Nanobody designs against a bacterial RpiB/LacA/LacB family sugar-phosphate isomerase

A phenylalanine on a loop was the most distinctive residue of the site on this bacterial sugar-phosphate isomerase. Nearby lay a strand bearing a leucine between acidic residues, and a helix carrying alanines and basic side chains. All structures and binding outcomes here were computed, and none came from an assay.

Target sequence: MIIAIGNDHHGFEQKRIIKEQLQLPHYTIEWLDAGSFSTERVDYPSYGIAVARALCKGQAQYGILLCGTGVGMAIVTNRFKGIYAALAWNEELAQKSKEDDNANILVIPSDYVTNEQVVSMITAWLSAPFKGGRYQDRITMIDKLGGAE

Starting nanobody sequence: QVQLVESVGGLVQPGDSLRLSCAASGPDIPIPMMAWFRQVPGKEREFVSHISGDLSSKYADSVEGRFTISRDSAKRTVYLQMNTLAPEDTAAYYCAAAEVERKTAGKPEYYDSWGQGTLVTVSS

Computed backbone of the complex, before any changes:
Amino acid sequence: MIIAIGNDHHGFEQKRIIKEQLQLPHYTIEWLDAGSFSTERVDYPSYGIAVARALCKGQAQYGILLCGTGVGMAIVTNRFKGIYAALAWNEELAQKSKEDDNANILVIPSDYVTNEQVVSMITAWLSAPFKGGRYQDRITMIDKLGGAE
Amino acid sequence: QVQLVESVGGLVQPGDSLRLSCAASGPDIPIPMMAWFRQVPGKEREFVSHISGDLSSKYADSVEGRFTISRDSAKRTVYLQMNTLAPEDTAAYYCAAAEVERKTAGKPEYYDSWGQGTLVTVSS
Repeated sequence: MIIAIGNDHHGFEQKRIIKEQLQLPHYTIEWLDAGSFSTERVDYPSYGIAVARALCKGQAQYGILLCGTGVGMAIVTNRFKGIYAALAWNEELAQKSKEDDNANILVIPSDYVTNEQVVSMITAWLSAPFKGGRYQDRITMIDKLGGAE
Repeated sequence: QVQLVESVGGLVQPGDSLRLSCAASGPDIPIPMMAWFRQVPGKEREFVSHISGDLSSKYADSVEGRFTISRDSAKRTVYLQMNTLAPEDTAAYYCAAAEVERKTAGKPEYYDSWGQGTLVTVSS
């Protein structure tokens, strides 16, 4: 399983915890890490863009983004076709985002989620099946929006 | 997409040194991984070295100890110092960049942007 991950300075410690502690039965996880890695300030949209692009190129199936509130990361990534980024601050929301909305990026508001929660949230999200059926019909409606049409 | 421009290569003698540089321009996006590859005509591109944003580096066995990769994050530039050059180092050298870091990044398909290449010839 290949997962793209990105953060700003608010999410830096939680990214480390995720990469060290996340274990999924029957999977070996390979990380594609967009950063941040530099002491120089870089705007958070750049990390969201890099994660979204990794999914759009088929380099990773899932993405994780960590920042303070998560709102900006969700906004920027949802501008990409084929990206369904969910902002979730607990395990139930993370699970439901996959089941109902087929979320392929989980955005974690690091200022509002404890270090103890973050691994269980991701586990619930990745372990959850997409319901399909009428939920896919709603995704199809979303996919028809926007663009030059 | 960042644009990558390599410095001019050259013709050198065996045992000489040469330093290549590659500067990224265009959008101000993170470039956590930069690398050098090389290609002899009729062969596939061969990994030479990569360097991450935290300055950790890796080398192909054929160049380790002779080549040194470095980067300047402020200038968005990667360098390749090539010492003790031999005729087998003759190739087109390509700079590459990726928007994500991998633990092992020795394959060309892992990179998003490429320079046009610069020729290094080591005479016999």

Numbering ran sequentially along each chain, without an antibody scheme. In the starting model, the binder's CDR1 rested Pro30 against target Ser46 and Tyr47, and Pro32 against target Ala34 and Phe37. In CDR3, Val100 lay on target Leu32, Asp33 and Ala34, while Glu101 made a backbone hydrogen bond with Asp33. Binder Glu99, Arg102 and Asp112 formed salt bridges with target Arg53, Glu30 and Lys57, respectively. Every substitution below was made in the binder.

Candidate 1. Our model estimated that aspartate 28 to glycine left binding about the same. This CDR1 position only grazed target Ser46 with either residue, so the carboxylate probably contributed little. The starting design remained the running best.

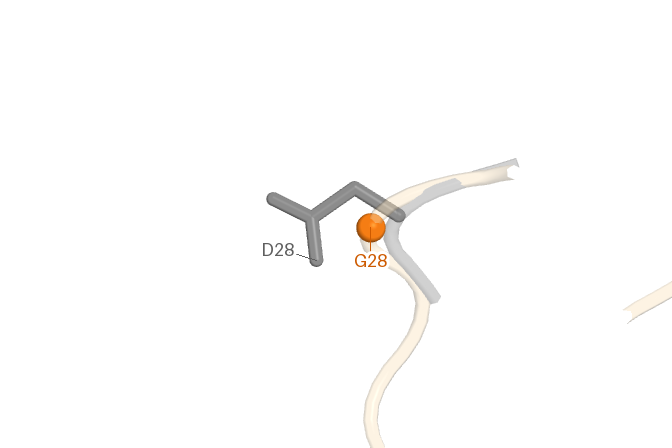
Aspartate 28 to glycine, with no target residue near enough to draw; in the close-ups, old side chains are gray, new ones orange and target residues blue. Here and below, any dashes link polar atoms that lie close in one sampled model; the discussion ignores those that don't recur across predictions.

Candidate 2. On this prediction, valine 100 to isoleucine with arginine 102 to serine would make binding far weaker. No reliable pose emerged. Arg102 had paired with target Glu30 and lain against target Leu32, and serine was too short and uncharged to do the same. That was a plausible cause, but the extra carbon at position 100 could not be cleared. Both were discarded.

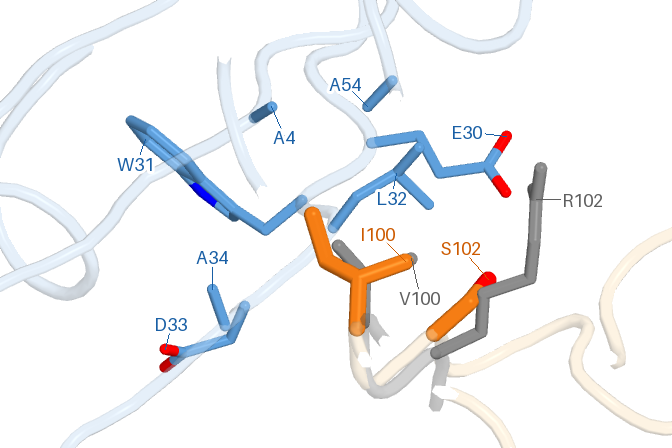
Valine 100 to isoleucine and arginine 102 to serine, with target Glu30, Leu32, Asp33 and Ala34.

Candidate 3. The expected effect on affinity of proline 30 to glycine with valine 100 to serine was strongly detrimental. The model could not place this binder with confidence. The pair removed nonpolar surface that had covered target Tyr47 and Leu32, and glycine may also have loosened CDR1. Their shares could not be separated, and neither was kept.

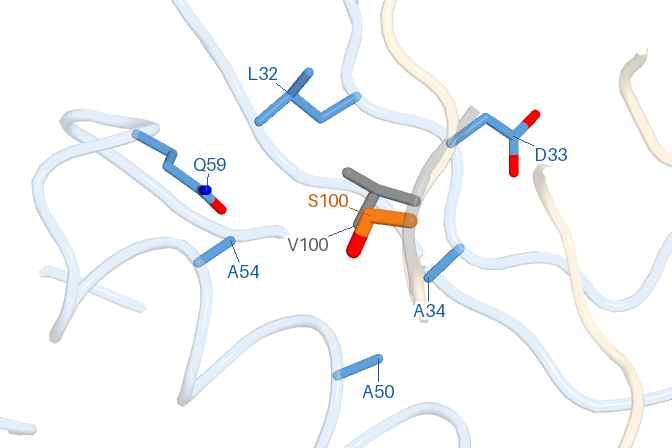
Valine 100 to serine, with target Leu32, Asp33, Ala34, Ala50 and Ala54.

Candidate 4. For isoleucine 29 to glutamine with valine 100 to proline, the computed consequence was a large loss in complex formation. Again there was no dependable pose. Ile29 had only brushed target Ser46 and Arg53, though it might have supported CDR1 itself. Proline could have distorted the CDR3 backbone beside Glu101's hydrogen bond. The running best stood.

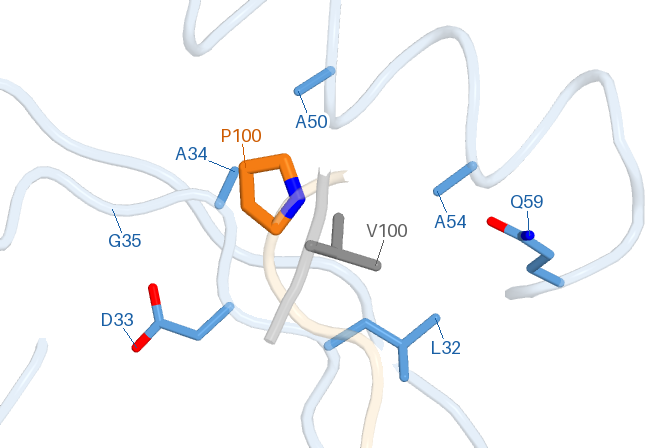
Valine 100 to proline, laid onto the earlier design's pose, with target Leu32, Asp33 and Ala34.

Candidate 5. Glycine 53 to proline with aspartate 54 to glutamate was likely an improvement in predicted binding. Both sat in CDR2. Gly53 had scarcely reached target Phe37, whereas Pro53 settled against it, a pairing that suits a proline ring and an aromatic face. Glu54 gained only a glancing contact with Phe37, and binder Glu101 stopped packing against target Asp33. This pair became the running best.

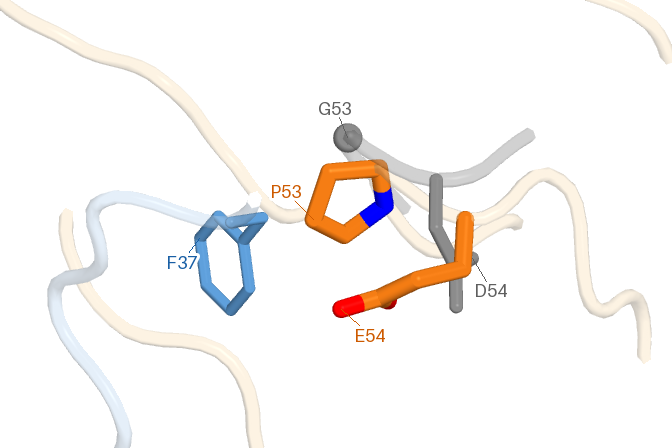
Glycine 53 to proline and aspartate 54 to glutamate, with target Phe37.

Candidate 6. The modeled complex suggested that proline 53 to leucine with aspartate 112 to glutamine greatly loosened binding. Leu53 still lay on target Phe37, but neutral Gln112 gave up the salt bridge and merely skimmed target Lys57 and Gln59. Small contacts shifted too, with binder Ile29 replacing Pro30 against target Ser46. Losing either the charge pair or proline's rigidity could have been responsible, and both substitutions were dropped.

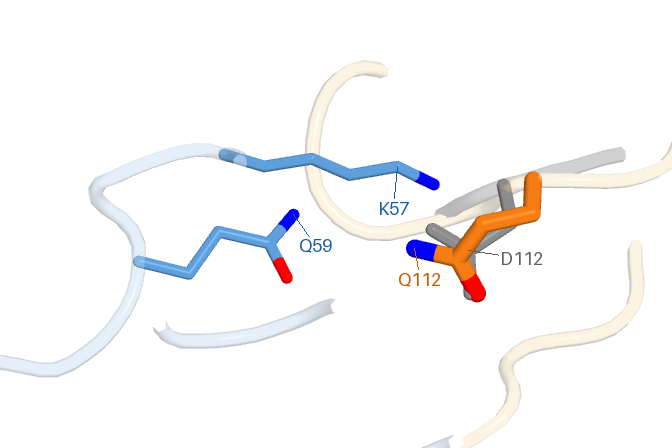
Aspartate 112 to glutamine, with target Lys57 and Gln59.

Candidate 7. Our model estimated that proline 53 to arginine sharply diminished binding. The contacts did not explain this: the arginine still touched target Phe37 and added a salt bridge with target Glu40, while binder Glu101 no longer had its charge close to target Asp33. Since the substitution came alone, it suggested that proline's compact shape or backbone restraint mattered more than an added charge pair. Pro53 stayed.

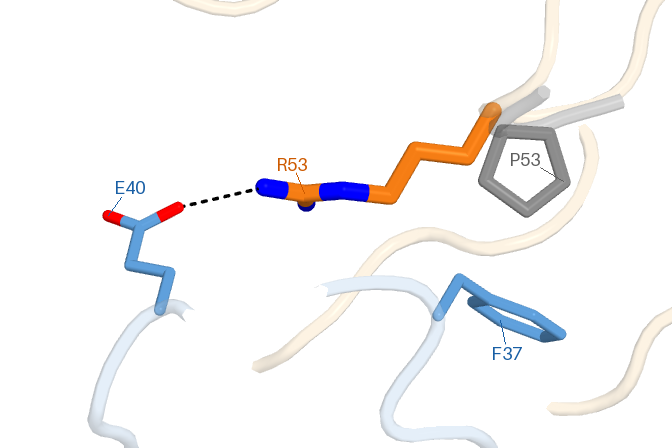
Proline 53 to arginine, with target Phe37 and Glu40.

Candidate 8. On this prediction, glutamate 54 to methionine with glutamate 101 to glycine would make binding much weaker. Met54 hardly touched target Phe37, like the glutamate before it. Gly101 kept the backbone hydrogen bond with target Asp33 and relieved the like-charge contact there, but lost the packing on Phe37. That loss, or a floppier CDR3, seemed the likelier cause, although it was not isolated. Neither was retained.

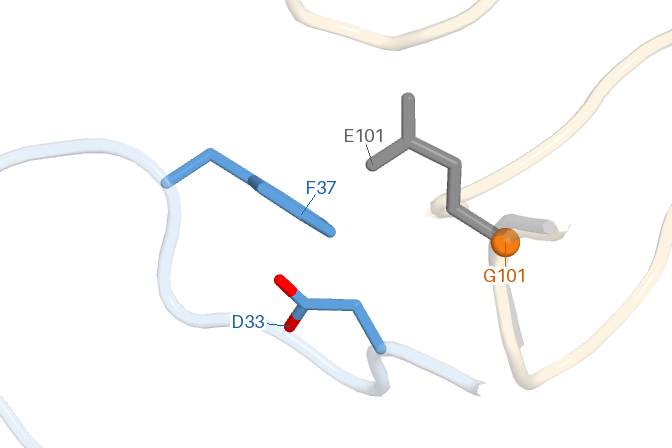
Glutamate 101 to glycine, with target Asp33 and Phe37.

Candidate 9. The expected effect on affinity of glutamate 54 to aspartate was beneficial. The restored aspartate made no lasting target contact, so the contacts offered no explanation. This new running best differed from the start only by Pro53, which showed that the proline gave a predicted gain without Glu54.

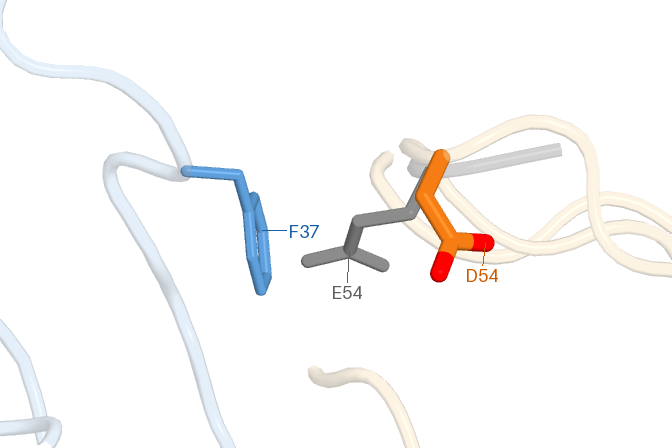
Glutamate 54 to aspartate, with target Phe37.

Candidate 10. For proline 30 to isoleucine with valine 100 to leucine, the computed consequence was a steep loss in binding. Ile30 kept target Ser46 and Tyr47 and added Ala34, while Leu100 touched the same residues as valine had. These contacts gave no clear reason, though CDR1 may have depended on proline for its shape. The pair was set aside.

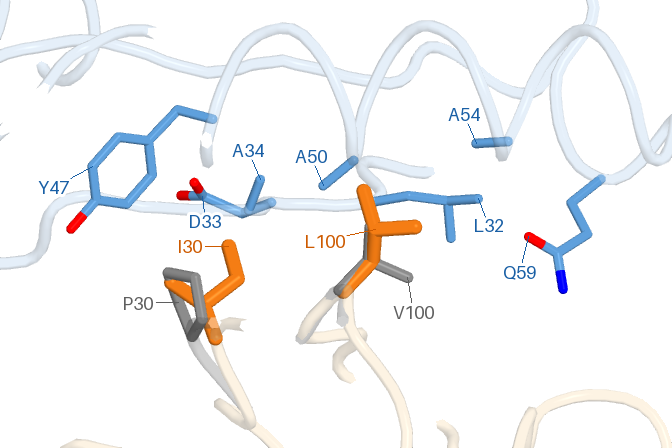
Valine 100 to leucine and proline 30 to isoleucine, with target Leu32, Ala34, Tyr47 and Ala50.

Candidate 11. Aspartate 54 to glutamate with alanine 98 to tyrosine was likely a major setback for predicted binding. No trustworthy pose was found. Neither original residue had steadily touched the target. Because Glu54 had allowed a pose in candidate 5, the bulky tyrosine in CDR3 seemed poorly tolerated in this particular background. The running best was unchanged.

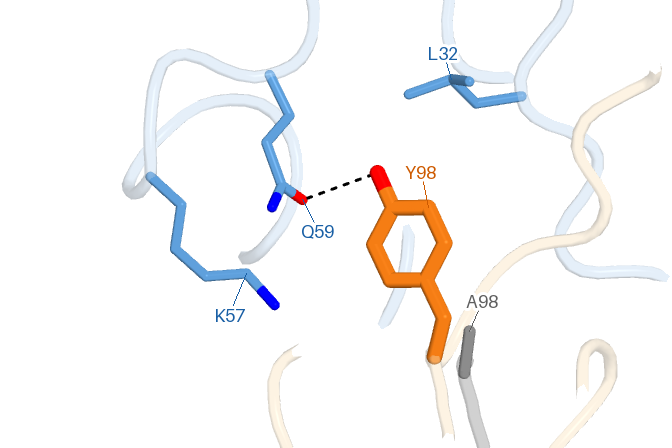
Alanine 98 to tyrosine, with target Leu32, Lys57 and Gln59.

Candidate 12. The modeling suggested that proline 32 to leucine with proline 53 to alanine severely loosened binding. It yielded no convincing pose. Both prolines had rested on target Phe37, so the pair probably disturbed that packing and freed two loops at once. Blame could not be assigned to either alone, and both prolines stayed.

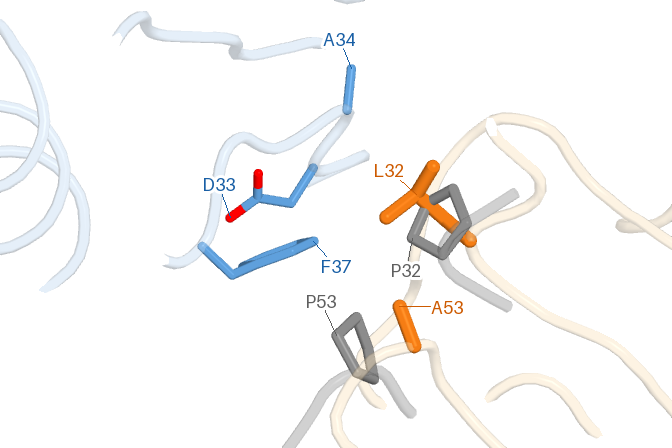
Proline 32 to leucine and proline 53 to alanine, with target Asp33, Ala34 and Phe37.

Candidate 13. Our model estimated that serine 56 to proline with valine 100 to leucine boosted binding. Leu100 kept target Leu32 and Ala34, left Asp33, and reached Ala50 and Ala54 on the target helix, a nonpolar patch suited to its longer side chain. Binder Asp54, Glu99 and Glu101 gained packing on target Phe37, Ala50 and Asp33, respectively. Pro56, like serine, made no steady contact but may have stiffened CDR2. Leu100 had not reached those alanines in candidate 10, so its fit appeared to depend on context. The credit belonged to the pair, which became the running best.

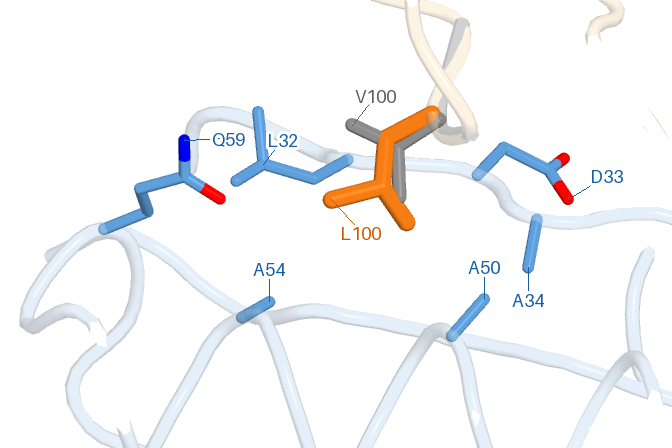
Valine 100 to leucine, with target Leu32, Ala34, Ala50 and Ala54.

Candidate 14. On this prediction, aspartate 54 to glutamate would make binding essentially no different. Glu54 kept the packing on target Phe37 but brought its charge near target Asp33, so the extra length offered no evident advantage. Asp54 was retained.

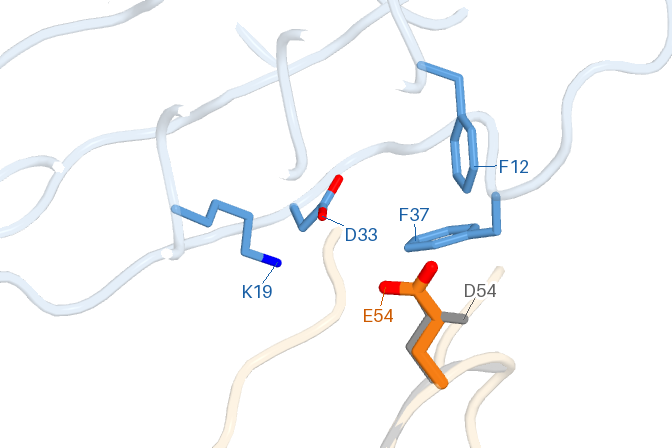
Aspartate 54 to glutamate, with target Phe12, Lys19, Asp33 and Phe37.

Candidate 15. The expected effect on affinity of aspartate 54 to glutamate with alanine 98 to tyrosine was negligible. Glu54 formed a salt bridge with target Arg16 while staying close to Asp33, and Tyr98 packed against and hydrogen-bonded to target Gln59. These peripheral contacts may have repaid little more than the cost of displacing water. The same pair had fared far worse in candidate 11, before Pro56 and Leu100 were present. It was not carried forward.

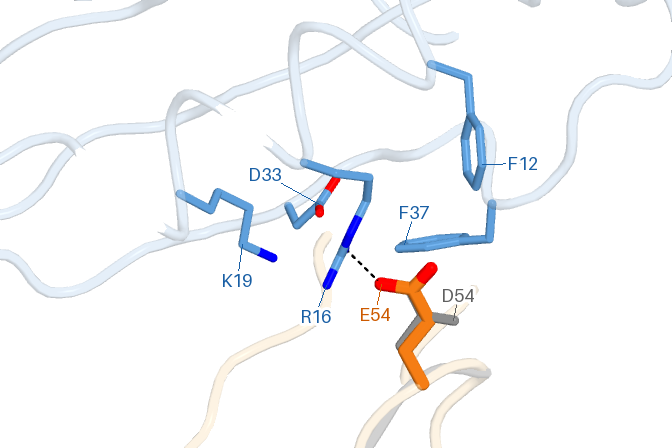
Aspartate 54 to glutamate, with target Arg16, Asp33 and Phe37.

Candidate 13 was the overall best. It carried glycine 53 to proline, serine 56 to proline and valine 100 to leucine, had a confidently modeled interface, and was predicted to bind far better than the start.

Final nanobody sequence: QVQLVESVGGLVQPGDSLRLSCAASGPDIPIPMMAWFRQVPGKEREFVSHISPDLPSKYADSVEGRFTISRDSAKRTVYLQMNTLAPEDTAAYYCAAAELERKTAGKPEYYDSWGQGTLVTVSS

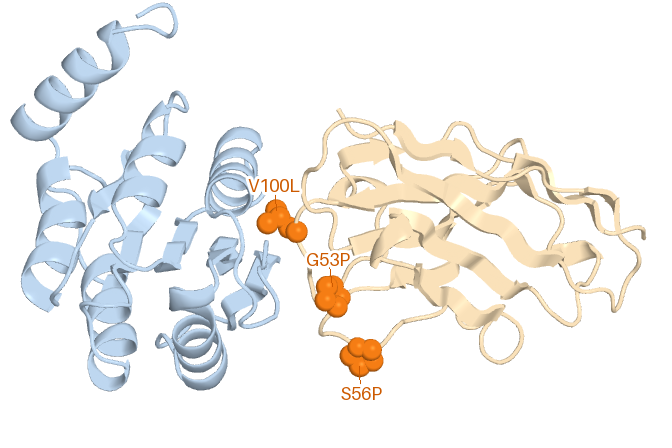
The whole final complex, with the target pale blue, the binder pale orange and side chains that differ from the start as orange spheres.

The predictions favored surrounding target Phe37 with binder Pro32, Pro53, Asp54 and Glu101, with the clearest evidence for proline at 53. They favored a nonpolar side chain at binder position 100, best of all leucine accompanied by Pro56, spanning target Leu32, Ala34, Ala50 and Ala54. The best model also kept binder Pro30 on target Ser46 and Tyr47, the backbone bond from Glu101 to target Asp33, and the salt bridges from binder Glu99, Arg102 and Asp112 to target Arg53, Glu30 and Lys57. The predictions argued against arginine at binder position 53. Replacing the CDR1 prolines, stripping the side chain from 101 or neutralizing 102 or 112 also looked risky, though each was tried only alongside another substitution. Extra polar contacts at the rim brought no predicted gain.